# Nanobody substitutions at a helical site on a Caloramator sensory transduction regulator

A binder to this site on the Caloramator sensory transduction regulator faces a mixed chemical problem. The mostly helical surface places hydrophobic side chains beside carboxylates, which are costly to bury without polar partners. All structures here are computed, and the effect of each sequence change is inferred from prediction rather than measured.

Target sequence: MEIDAKALVLMKRENGVLQEELGSYEIEEGLNLVYKAYVEDGKVYLFLTTKDDVTDEEFTQIYDMYDIEKYSQMGYKVEEIDDEYNPMWCVELDFVDDHEEMQERLNDVILFHNDEMNRIYEEIR

Starting nanobody: DVQLQASGGGSVQAGGSLRLSCVASQNISGLAITGWYRQVPGSQRERVALIMFSGITYAGSVEGRFTISRDNAKNSIYLQMNNLKPEDSAVYYCRALRGSSYWGQGTQVTVSS

This is the structural model for those sequences.
């Protein structure tokens, strides 16, 4: 690989249109599970999915086993996105100007998601 | 607010071991995230090991050499560091997440070759 791009770029979005880059954050693990992310009205919307296509049975099992309640314990909101081929969640975080803090929050969420998906896959595959 | 006190750092030769301790001012059982980070001057703070609910994650550079644990009865988080290398030299910070992140003051680890 010419560049090991382990960075998540947050773009500002206004009225559905991406504007400027607000920051680039290094993600330690699980960047391949991020579908997209953007910032709108001071909130980060982070879309998380599976590493590969799942079967219809796996789709149901994954949503049933995914512990979304833990997001509230971390202080974040989460929504299941139910009109996609694979399971998908949108996690809402506050955007913060402090680069280190923003990066930590993004990594907390993505590491949790990665760990949760690994746990579930160990059970169903 | 959670106050964290880190200790156990020091100087050691490569191949040696150290055990870091972090004592919290409040009950840490049930916290979403507790763990250890490290920072070399001029670089960003990096994850070393986290206890994330019931799961544990390690940075790849320390996996197999470092072990994180938590003693809820003592409100303490530990990092056992074995087979230390010069590149492990850093200030080590403990962290607890309760709404916001709370950080210890850091403890210096220096590994000489």
């Amino acid at each position: 690989m010419e560049i090991d791009a382990k960075a998540l770029v947050l773009m500002k979005r206004e009225n559905g249109v991406l504007q400027e880059e607000l920051g680039s954050y290094e993600i330690e693990e699980g960047l391949n599970l991020v579908y997209k992310a953007y910032v709108e009205d001071g909130k980060v919307y982070l879309f998380l999915t599976t590493k590969d296509d799942v079967t219809d049975e796996e789709f149901t099992q994954i949503y049933d086993m995914y512990d979304i309640e833990k997001y509230s314990q971390m202080g974040y909101k989460v929504e299941e996105i139910d009109d996609e081929y694979n399971p998908m969640w949108c996690v809402e975080l506050d955007f913060v100007d402090d680069h280190e803090e923003m990066q930590e929050r993004l990594n907390d969420v993505i590491l949790f998601h990665n760990d949760e998906m690994n746990r579930i896959y160990e059970e169903i595959r | 607010d959670v106050q964290l006190q880190a200790s156990g750092g020091g100087s050691v030769q490569a191949g040696g071991s150290l055990r870091l301790s972090c004592v919290a001012s409040q009950n840490i059982s049930g916290l979403a995230i507790t763990g250890w980070y490290r920072q070399v001057p001029g670089s960003q703070r990096e994850r070393v090991a986290l206890i994330m609910f019931s799961g544990i994650t390690y940075a790849g550079s320390v996996e197999g050499r470092f072990t994180i644990s938590r003693d809820n009865a003592k409100n303490s988080i530990y990092l056992q560091m074995n087979n230390l290398k010069p590149e492990d030299s850093a200030v080590y910070y403990c962290r607890a997440l309760r709404g916001s992140s709370y950080w210890g003051q850091g403890t210096q680890v220096t590994v000489s070759s």

Numbering is sequential along each chain and follows no antibody scheme. Initially, binder Met52 and Phe53 cover a patch that includes target Met74, Leu111 and Phe112, while binder Arg45, Arg47 and Arg95 pair with target carboxylates. Each step alters the parent sequence, meaning the best binder so far.

## Step 1: Y58K+L97I

Given Y58K+L97I, the model expects greatly diminished binding. In the parent, Tyr58 has no steady partner and Leu97 only grazes target Met74 and Asp108. These sparse contacts do not explain why the variant cannot be placed reliably.

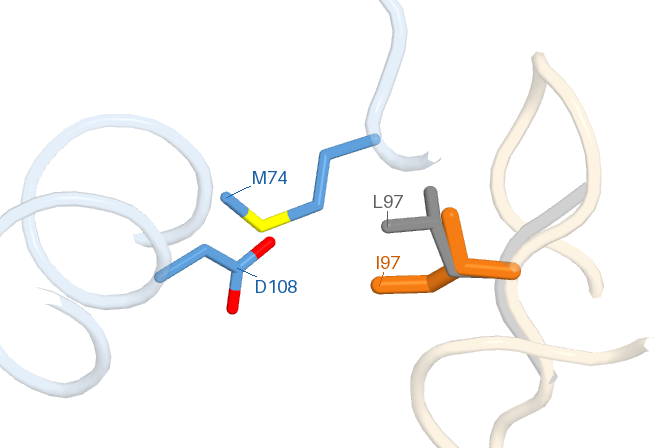
L97I overlaid on the parent pose, with the old side chain gray, the new one orange, and target Met74 and Asp108 blue. Dashes in these pictures mark polar contacts in a single prediction; some don't hold up in repeat predictions, and the text doesn't count them.

## Step 2: L97Y

The L97Y variant's predicted affinity appears far lower than that of the parent sequence. A light contact with target Met74 and Asp108 gives way to an uncertain pose, leaving the cause unclear.

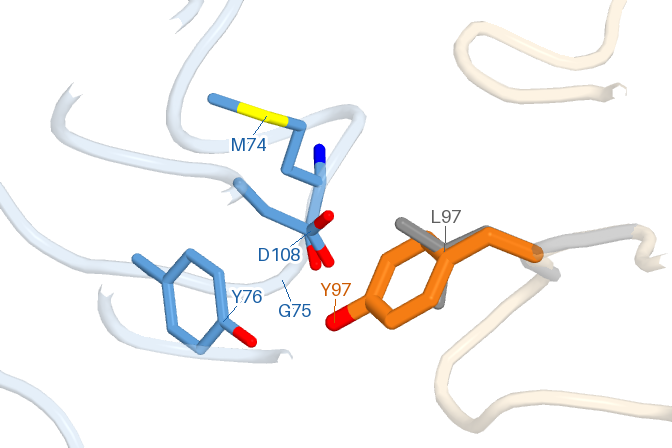
L97Y overlaid on the parent pose, with target Met74, Gly75, Tyr76 and Asp108.

## Step 3: A32P

A32P ranks as a winner for predicted binding by a large margin and is carried forward. Like alanine, proline rests against target Met74, but binder Arg95 gains a salt bridge, and Ser101 a hydrogen bond, to target Glu104. Proline restricts the backbone and may hold CDR1 in a shape that seats the wider interface better.

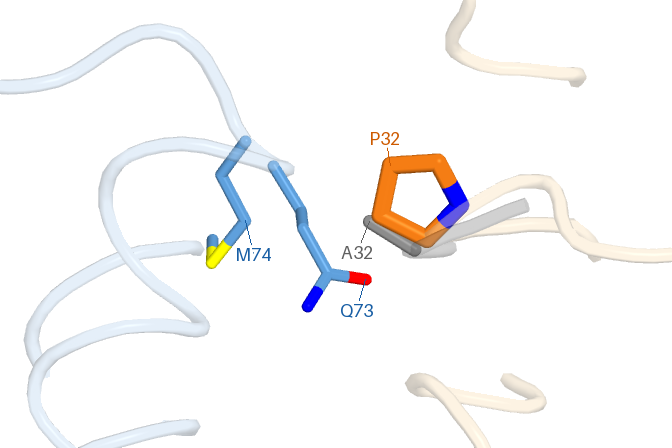
A32P beside target Gln73 and Met74.

## Step 4: P32Y+R95N

Modelled engagement of the target wanes sharply with P32Y+R95N, and no dependable pose emerges. The proline on target Met74 is gone, and neutral asparagine cannot reproduce the arginine's salt bridges to target Glu104 and Asp108. Either loss could be responsible.

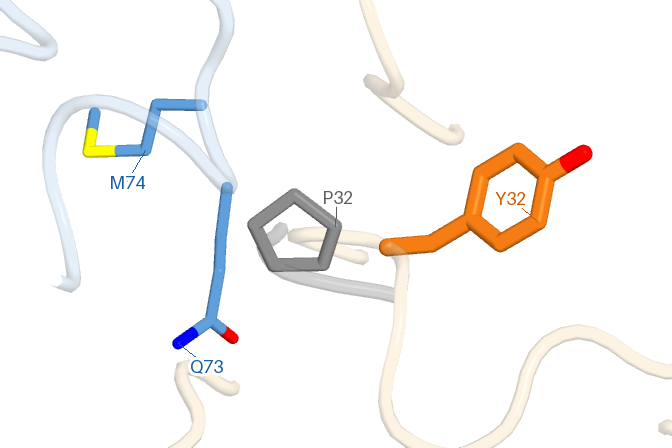
P32Y overlaid on the parent pose, with target Gln73 and Met74.

## Step 5: I33R+L50D+R95S+S101N

With I33R+L50D+R95S+S101N, much weaker binding is expected, and the placement is uncertain. Charges replace binder Ile33, which lies against target Asp108, and binder Leu50, which skims target Leu111. Binder Arg95 and Ser101, both partners of target Glu104, also change, so no single cause can be assigned.

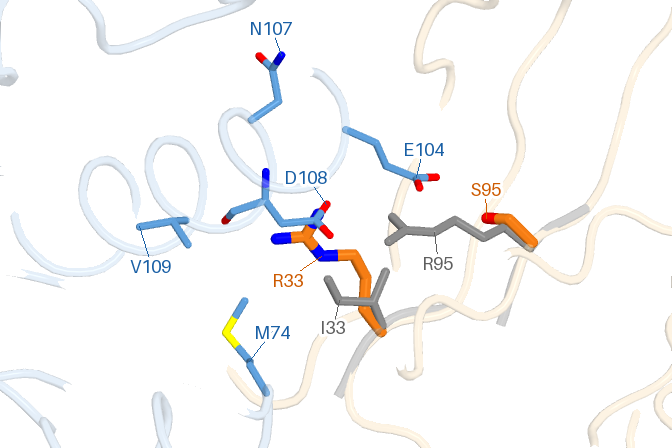
I33R+R95S overlaid on the parent pose, with target Met74, Glu104, Asn107, Asp108 and Val109.

## Step 6: P32N+Y58N+R95Q+S101P

Computed affinity for P32N+Y58N+R95Q+S101P falls far below the parent's, with no well-defined complex. Binder Tyr58 only brushes target Glu29. Likelier causes are removal of the proline on target Met74, or of the arginine charge and serine hydroxyl facing target Glu104.

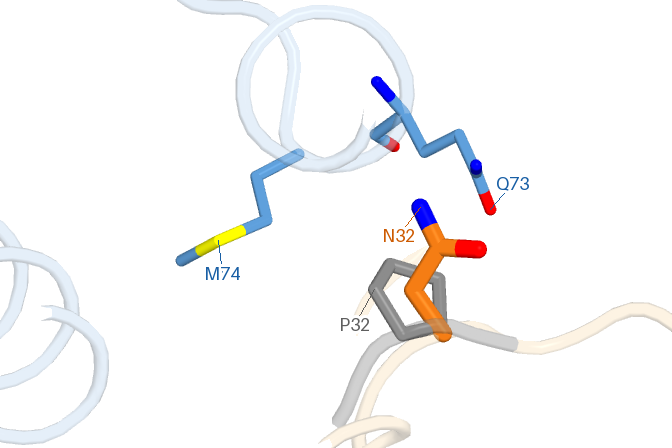
P32N overlaid on the parent pose, with target Gln73 and Met74.

## Step 7: T57Q

T57Q counts as a heavy loss for predicted binding. The threonine scarcely reaches target Asp115, yet the glutamine variant has no reliable pose. The contacts do not account for so large an effect.

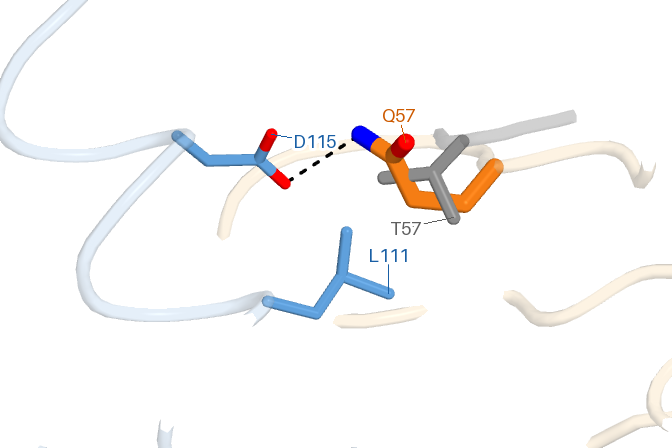
T57Q beside target Leu111 and Asp115.

## Step 8: S100D

Predicted engagement drops steeply with S100D. The serine has no stable contact, and the aspartate only grazes target Arg105. The pose shifts, removing the packing of binder Arg47 on target Glu28 and binder Met52 on target Asp108. An acid lacking a firm partner may be repelled by this acidic surface.

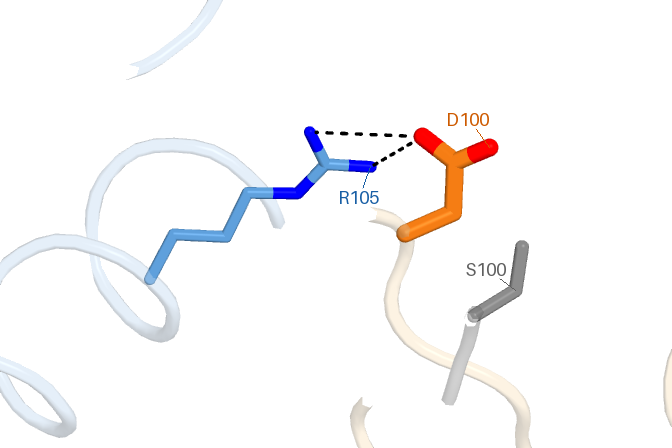
S100D beside target Arg105.

## Step 9: I33K+F53D

Given I33K+F53D, the model expects far poorer binding and settles on no clear pose. In the parent, Ile33 lies on target Asp108, and Phe53 nestles among target Lys70, Gln73, Met74 and Phe112. A small carboxylate probably suits the phenylalanine's largely nonpolar niche badly, although the lysine may also contribute.

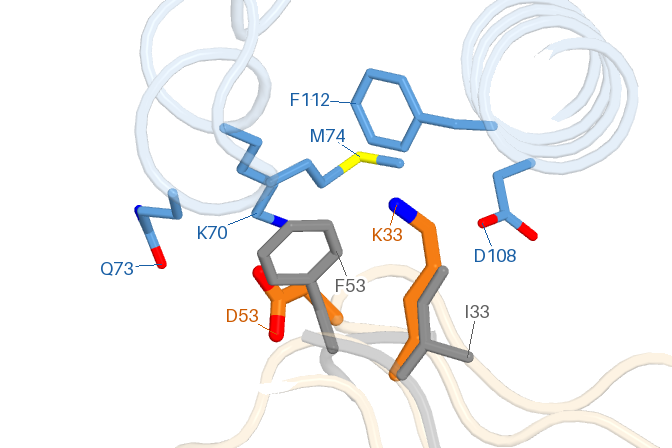
I33K+F53D overlaid on the parent pose, with target Lys70, Gln73, Met74, Asp108 and Phe112.

## Step 10: L97W

The modelled affinity of L97W appears much lower than the parent's. Leucine lightly touches target Met74 and Asp108, whereas the tryptophan variant cannot be positioned with confidence. In this sequence background, CDR3 may not accommodate the larger side chain.

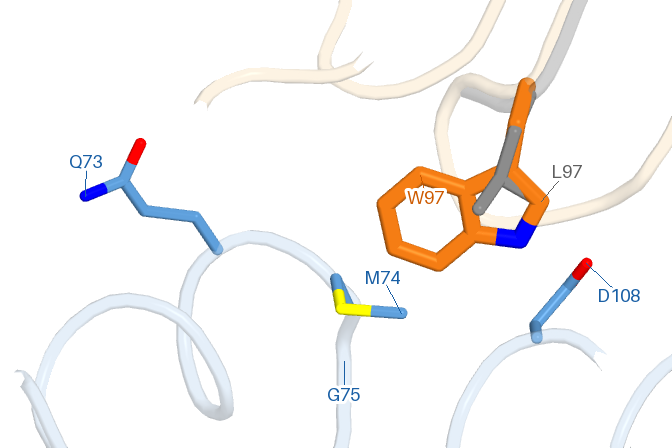
L97W overlaid on the parent pose, with target Gln73, Met74, Gly75 and Asp108.

## Step 11: G55V+L97N

G55V+L97N is a winner for predicted binding and joins A32P in the parent sequence. Valine packs against target Asp115, where glycine has no steady contact, and asparagine turns a glancing contact with target Asp108 into a hydrogen bond. Binder Arg47 trades target Glu28, Glu29 and Leu111 for a salt bridge to Glu104, which also gains a hydrogen bond from binder Tyr37. Neither substitution can be credited alone.

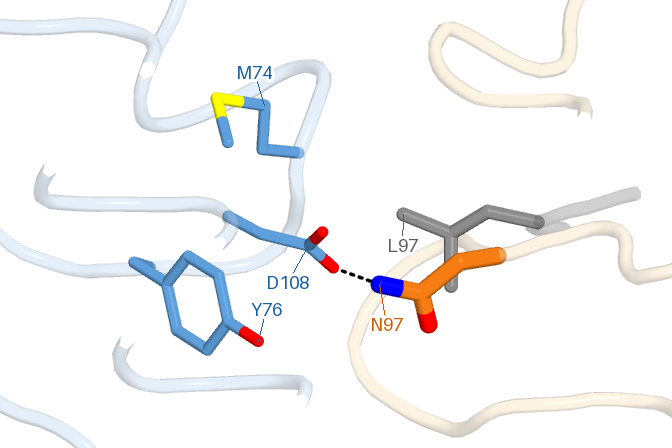
L97N beside target Met74, Tyr76 and Asp108.

## Step 12: S29E+M52L+S100N+S101T

Computed engagement wanes with S29E+M52L+S100N+S101T. Binder position 29 stays without a partner, Leu52 keeps target Leu111 and Phe112 but releases Asp108, and binder Thr101 retains a hydrogen bond to target Glu101. Hydrogen bonds disappear from binder position 100 to target Arg105, binder Asn97 to target Asp108, and binder Gly99 to target Met74 and Arg105. This loosening of CDR3 plausibly explains the decline.

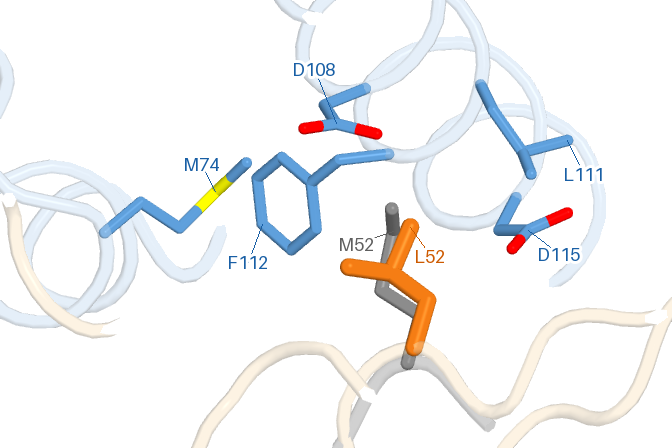
M52L beside target Met74, Asp108, Leu111, Phe112 and Asp115.

## Step 13: T57H

With T57H, improved binding is expected, and the substitution is retained. Threonine merely skims target Leu111, whereas histidine packs against it and hydrogen-bonds to target Asp115. The ring seems to supply both a flat surface and a well-placed donor. Glutamine lacks such a ring, although it is tried in a different parent.

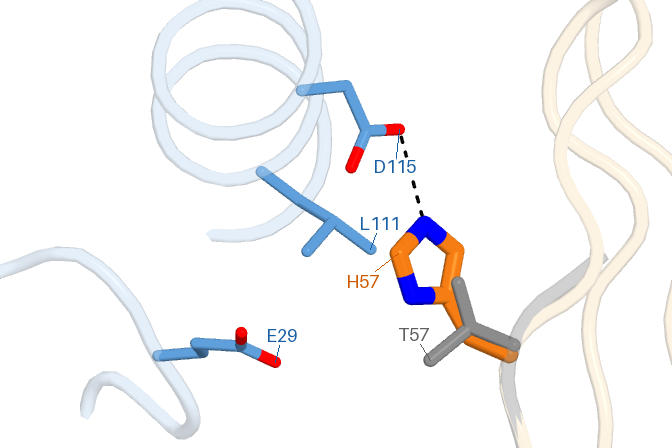
T57H beside target Glu29, Leu111 and Asp115.

## Step 14: M52L+N97W+S100D+S101T

Predicted affinity is higher for M52L+N97W+S100D+S101T, which becomes the parent sequence. Binder Trp97 gives up the hydrogen bond to target Asp108 for one to the Met74 backbone, and lies against target Tyr76 and Arg105. Binder Gly99 loses its bonds to that same region. Binder Asp100 replaces a hydrogen bond to target Arg105 with a salt bridge, despite the nearby negative charge of target Glu101.

Binder Leu52 and Thr101 behave much as in step 12, which suggests, without proving, that the gain lies elsewhere. Tryptophan and aspartate fare badly alone in steps 10 and 8, so their value apparently depends on the surrounding sequence.

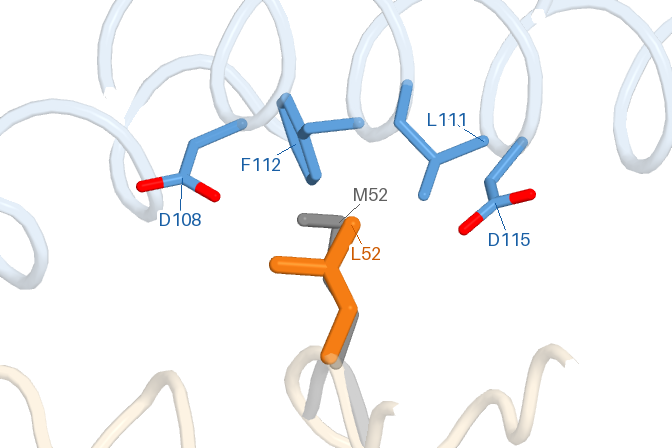
M52L beside target Asp108, Leu111, Phe112 and Asp115.

## Step 15: L50M+F53L+D100I+T101L

L50M+F53L+D100I+T101L registers as a loss for modelled binding. Binder Met50 remains peripheral, and Leu53 keeps the phenylalanine's partners. The nonpolar residues at 100 and 101 forfeit the salt bridge to target Arg105 and the hydrogen bond to target Glu101, while binder Arg95 loses its bridge to target Glu104. Added packing probably fails to repay these polar losses.

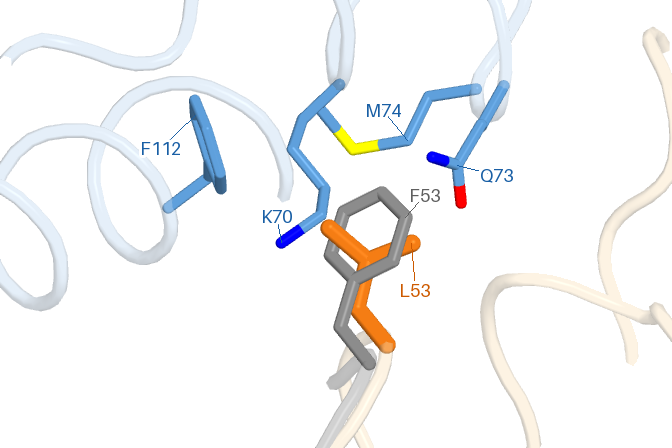
F53L beside target Lys70, Gln73, Met74 and Phe112.

## Step 16: W97L

Predicted engagement weakens with W97L. Leucine rests on target Met74 but cannot donate the indole's hydrogen bond, and packing against target Tyr76 and Arg105 is lost. Binder Asp100 also loses its salt bridge, suggesting that tryptophan helps to organize the loop in this background.

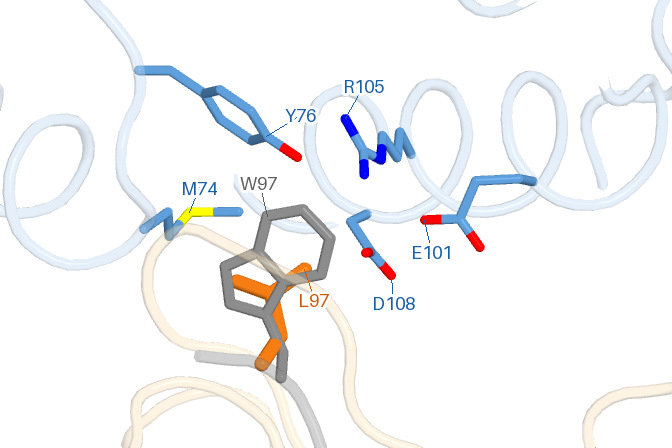
W97L beside target Met74, Tyr76, Glu101, Arg105 and Asp108.

## Step 17: P32I+F53H+A59G+W97F

Given P32I+F53H+A59G+W97F, the model expects greatly reduced binding. Binder position 32 moves from target Met74 to Gln73, His53 brings a more polar ring to the same niche, and Gly59 drops a faint contact with target Glu28. Binder Phe97 keeps target Tyr76 and Arg105 but lacks the donor for the Met74 backbone. These effects cannot be separated.

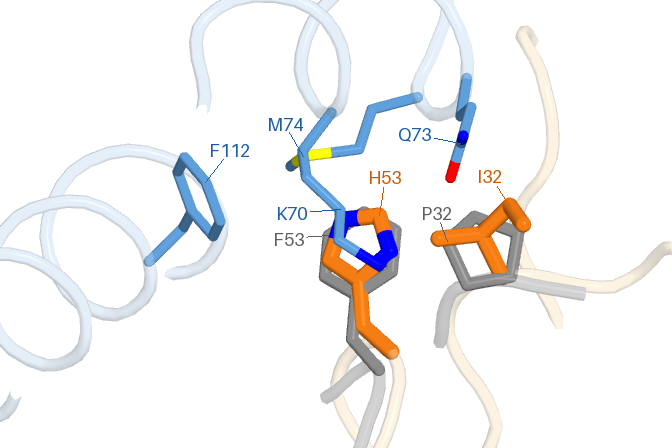
F53H+P32I beside target Lys70, Gln73, Met74 and Phe112.

## Step 18: L52T

The L52T variant's computed affinity appears lower than the parent's. Leucine sits against target Leu111 and Phe112, while threonine only brushes these and Asp115. The shorter, polar side chain probably leaves the hydrophobic patch underfilled.

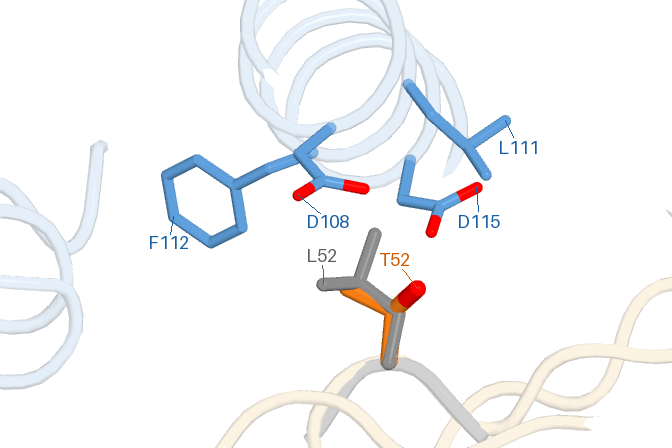
L52T beside target Asp108, Leu111, Phe112 and Asp115.

## Step 19: F53H+T101D

F53H+T101D amounts to a large loss in predicted binding, with no trustworthy pose. Histidine makes the ring facing target Met74 and Phe112 more polar, and aspartate replaces a hydrogen-bond partner of target Glu101 with a like charge. Either could destabilize the complex.

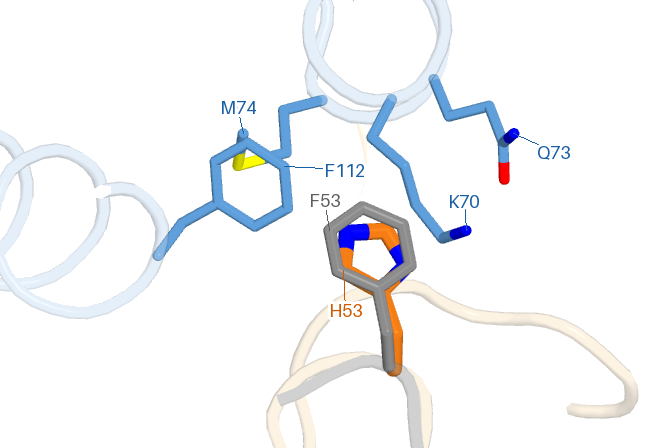
F53H overlaid on the parent pose, with target Lys70, Gln73, Met74 and Phe112.

## Final design and site preferences

The best design comes from step 14 and carries A32P+M52L+G55V+T57H+L97W+S100D+S101T relative to the start. Its predicted binding is far better than the starting nanobody's, and its interface is modelled with confidence.

Final sequence: DVQLQASGGGSVQAGGSLRLSCVASQNISGLPITGWYRQVPGSQRERVALILFSVIHYAGSVEGRFTISRDNAKNSIYLQMNNLKPEDSAVYYCRAWRGDTYWGQGTQVTVSS

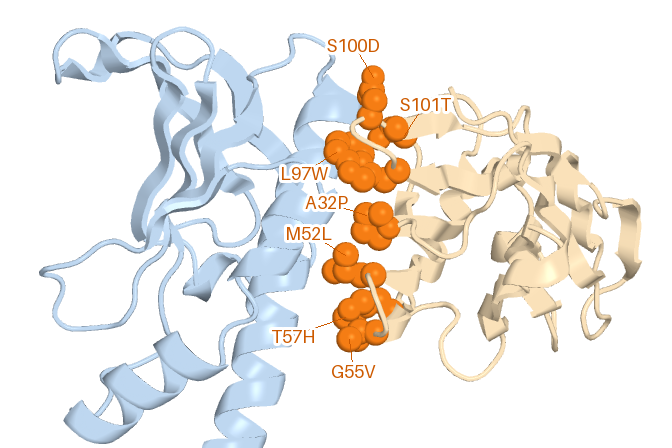
The final complex, with the target pale blue, the binder pale orange and side chains that differ from the start as orange spheres.

Over the target's Met74, Leu111 and Phe112 patch, the predictions favor nonpolar cover from a rigid Pro32, a leucine or methionine at 52 and Phe53. At its edge, binder His57 and Val55 meet target Asp115. Along the acidic helix they favor cations and donors: binder Arg47 and Arg95 for target Glu104 and Asp108, binder Arg45 for target Glu100, and the hydroxyls of binder Tyr37 and Thr101 for target Glu104 and Glu101. Single substitutions support Pro32, Leu52, His57 and Trp97 most directly, while the other preferences rest on contacts and combined changes.

The predictions disfavor a short polar residue at binder position 52, as well as combinations that remove Arg95, charge position 33 or make position 53 polar. Binder Trp97 and Asp100, which converge on target Arg105, are favored only in the later sequence background and should not be assumed to transfer singly to another parent.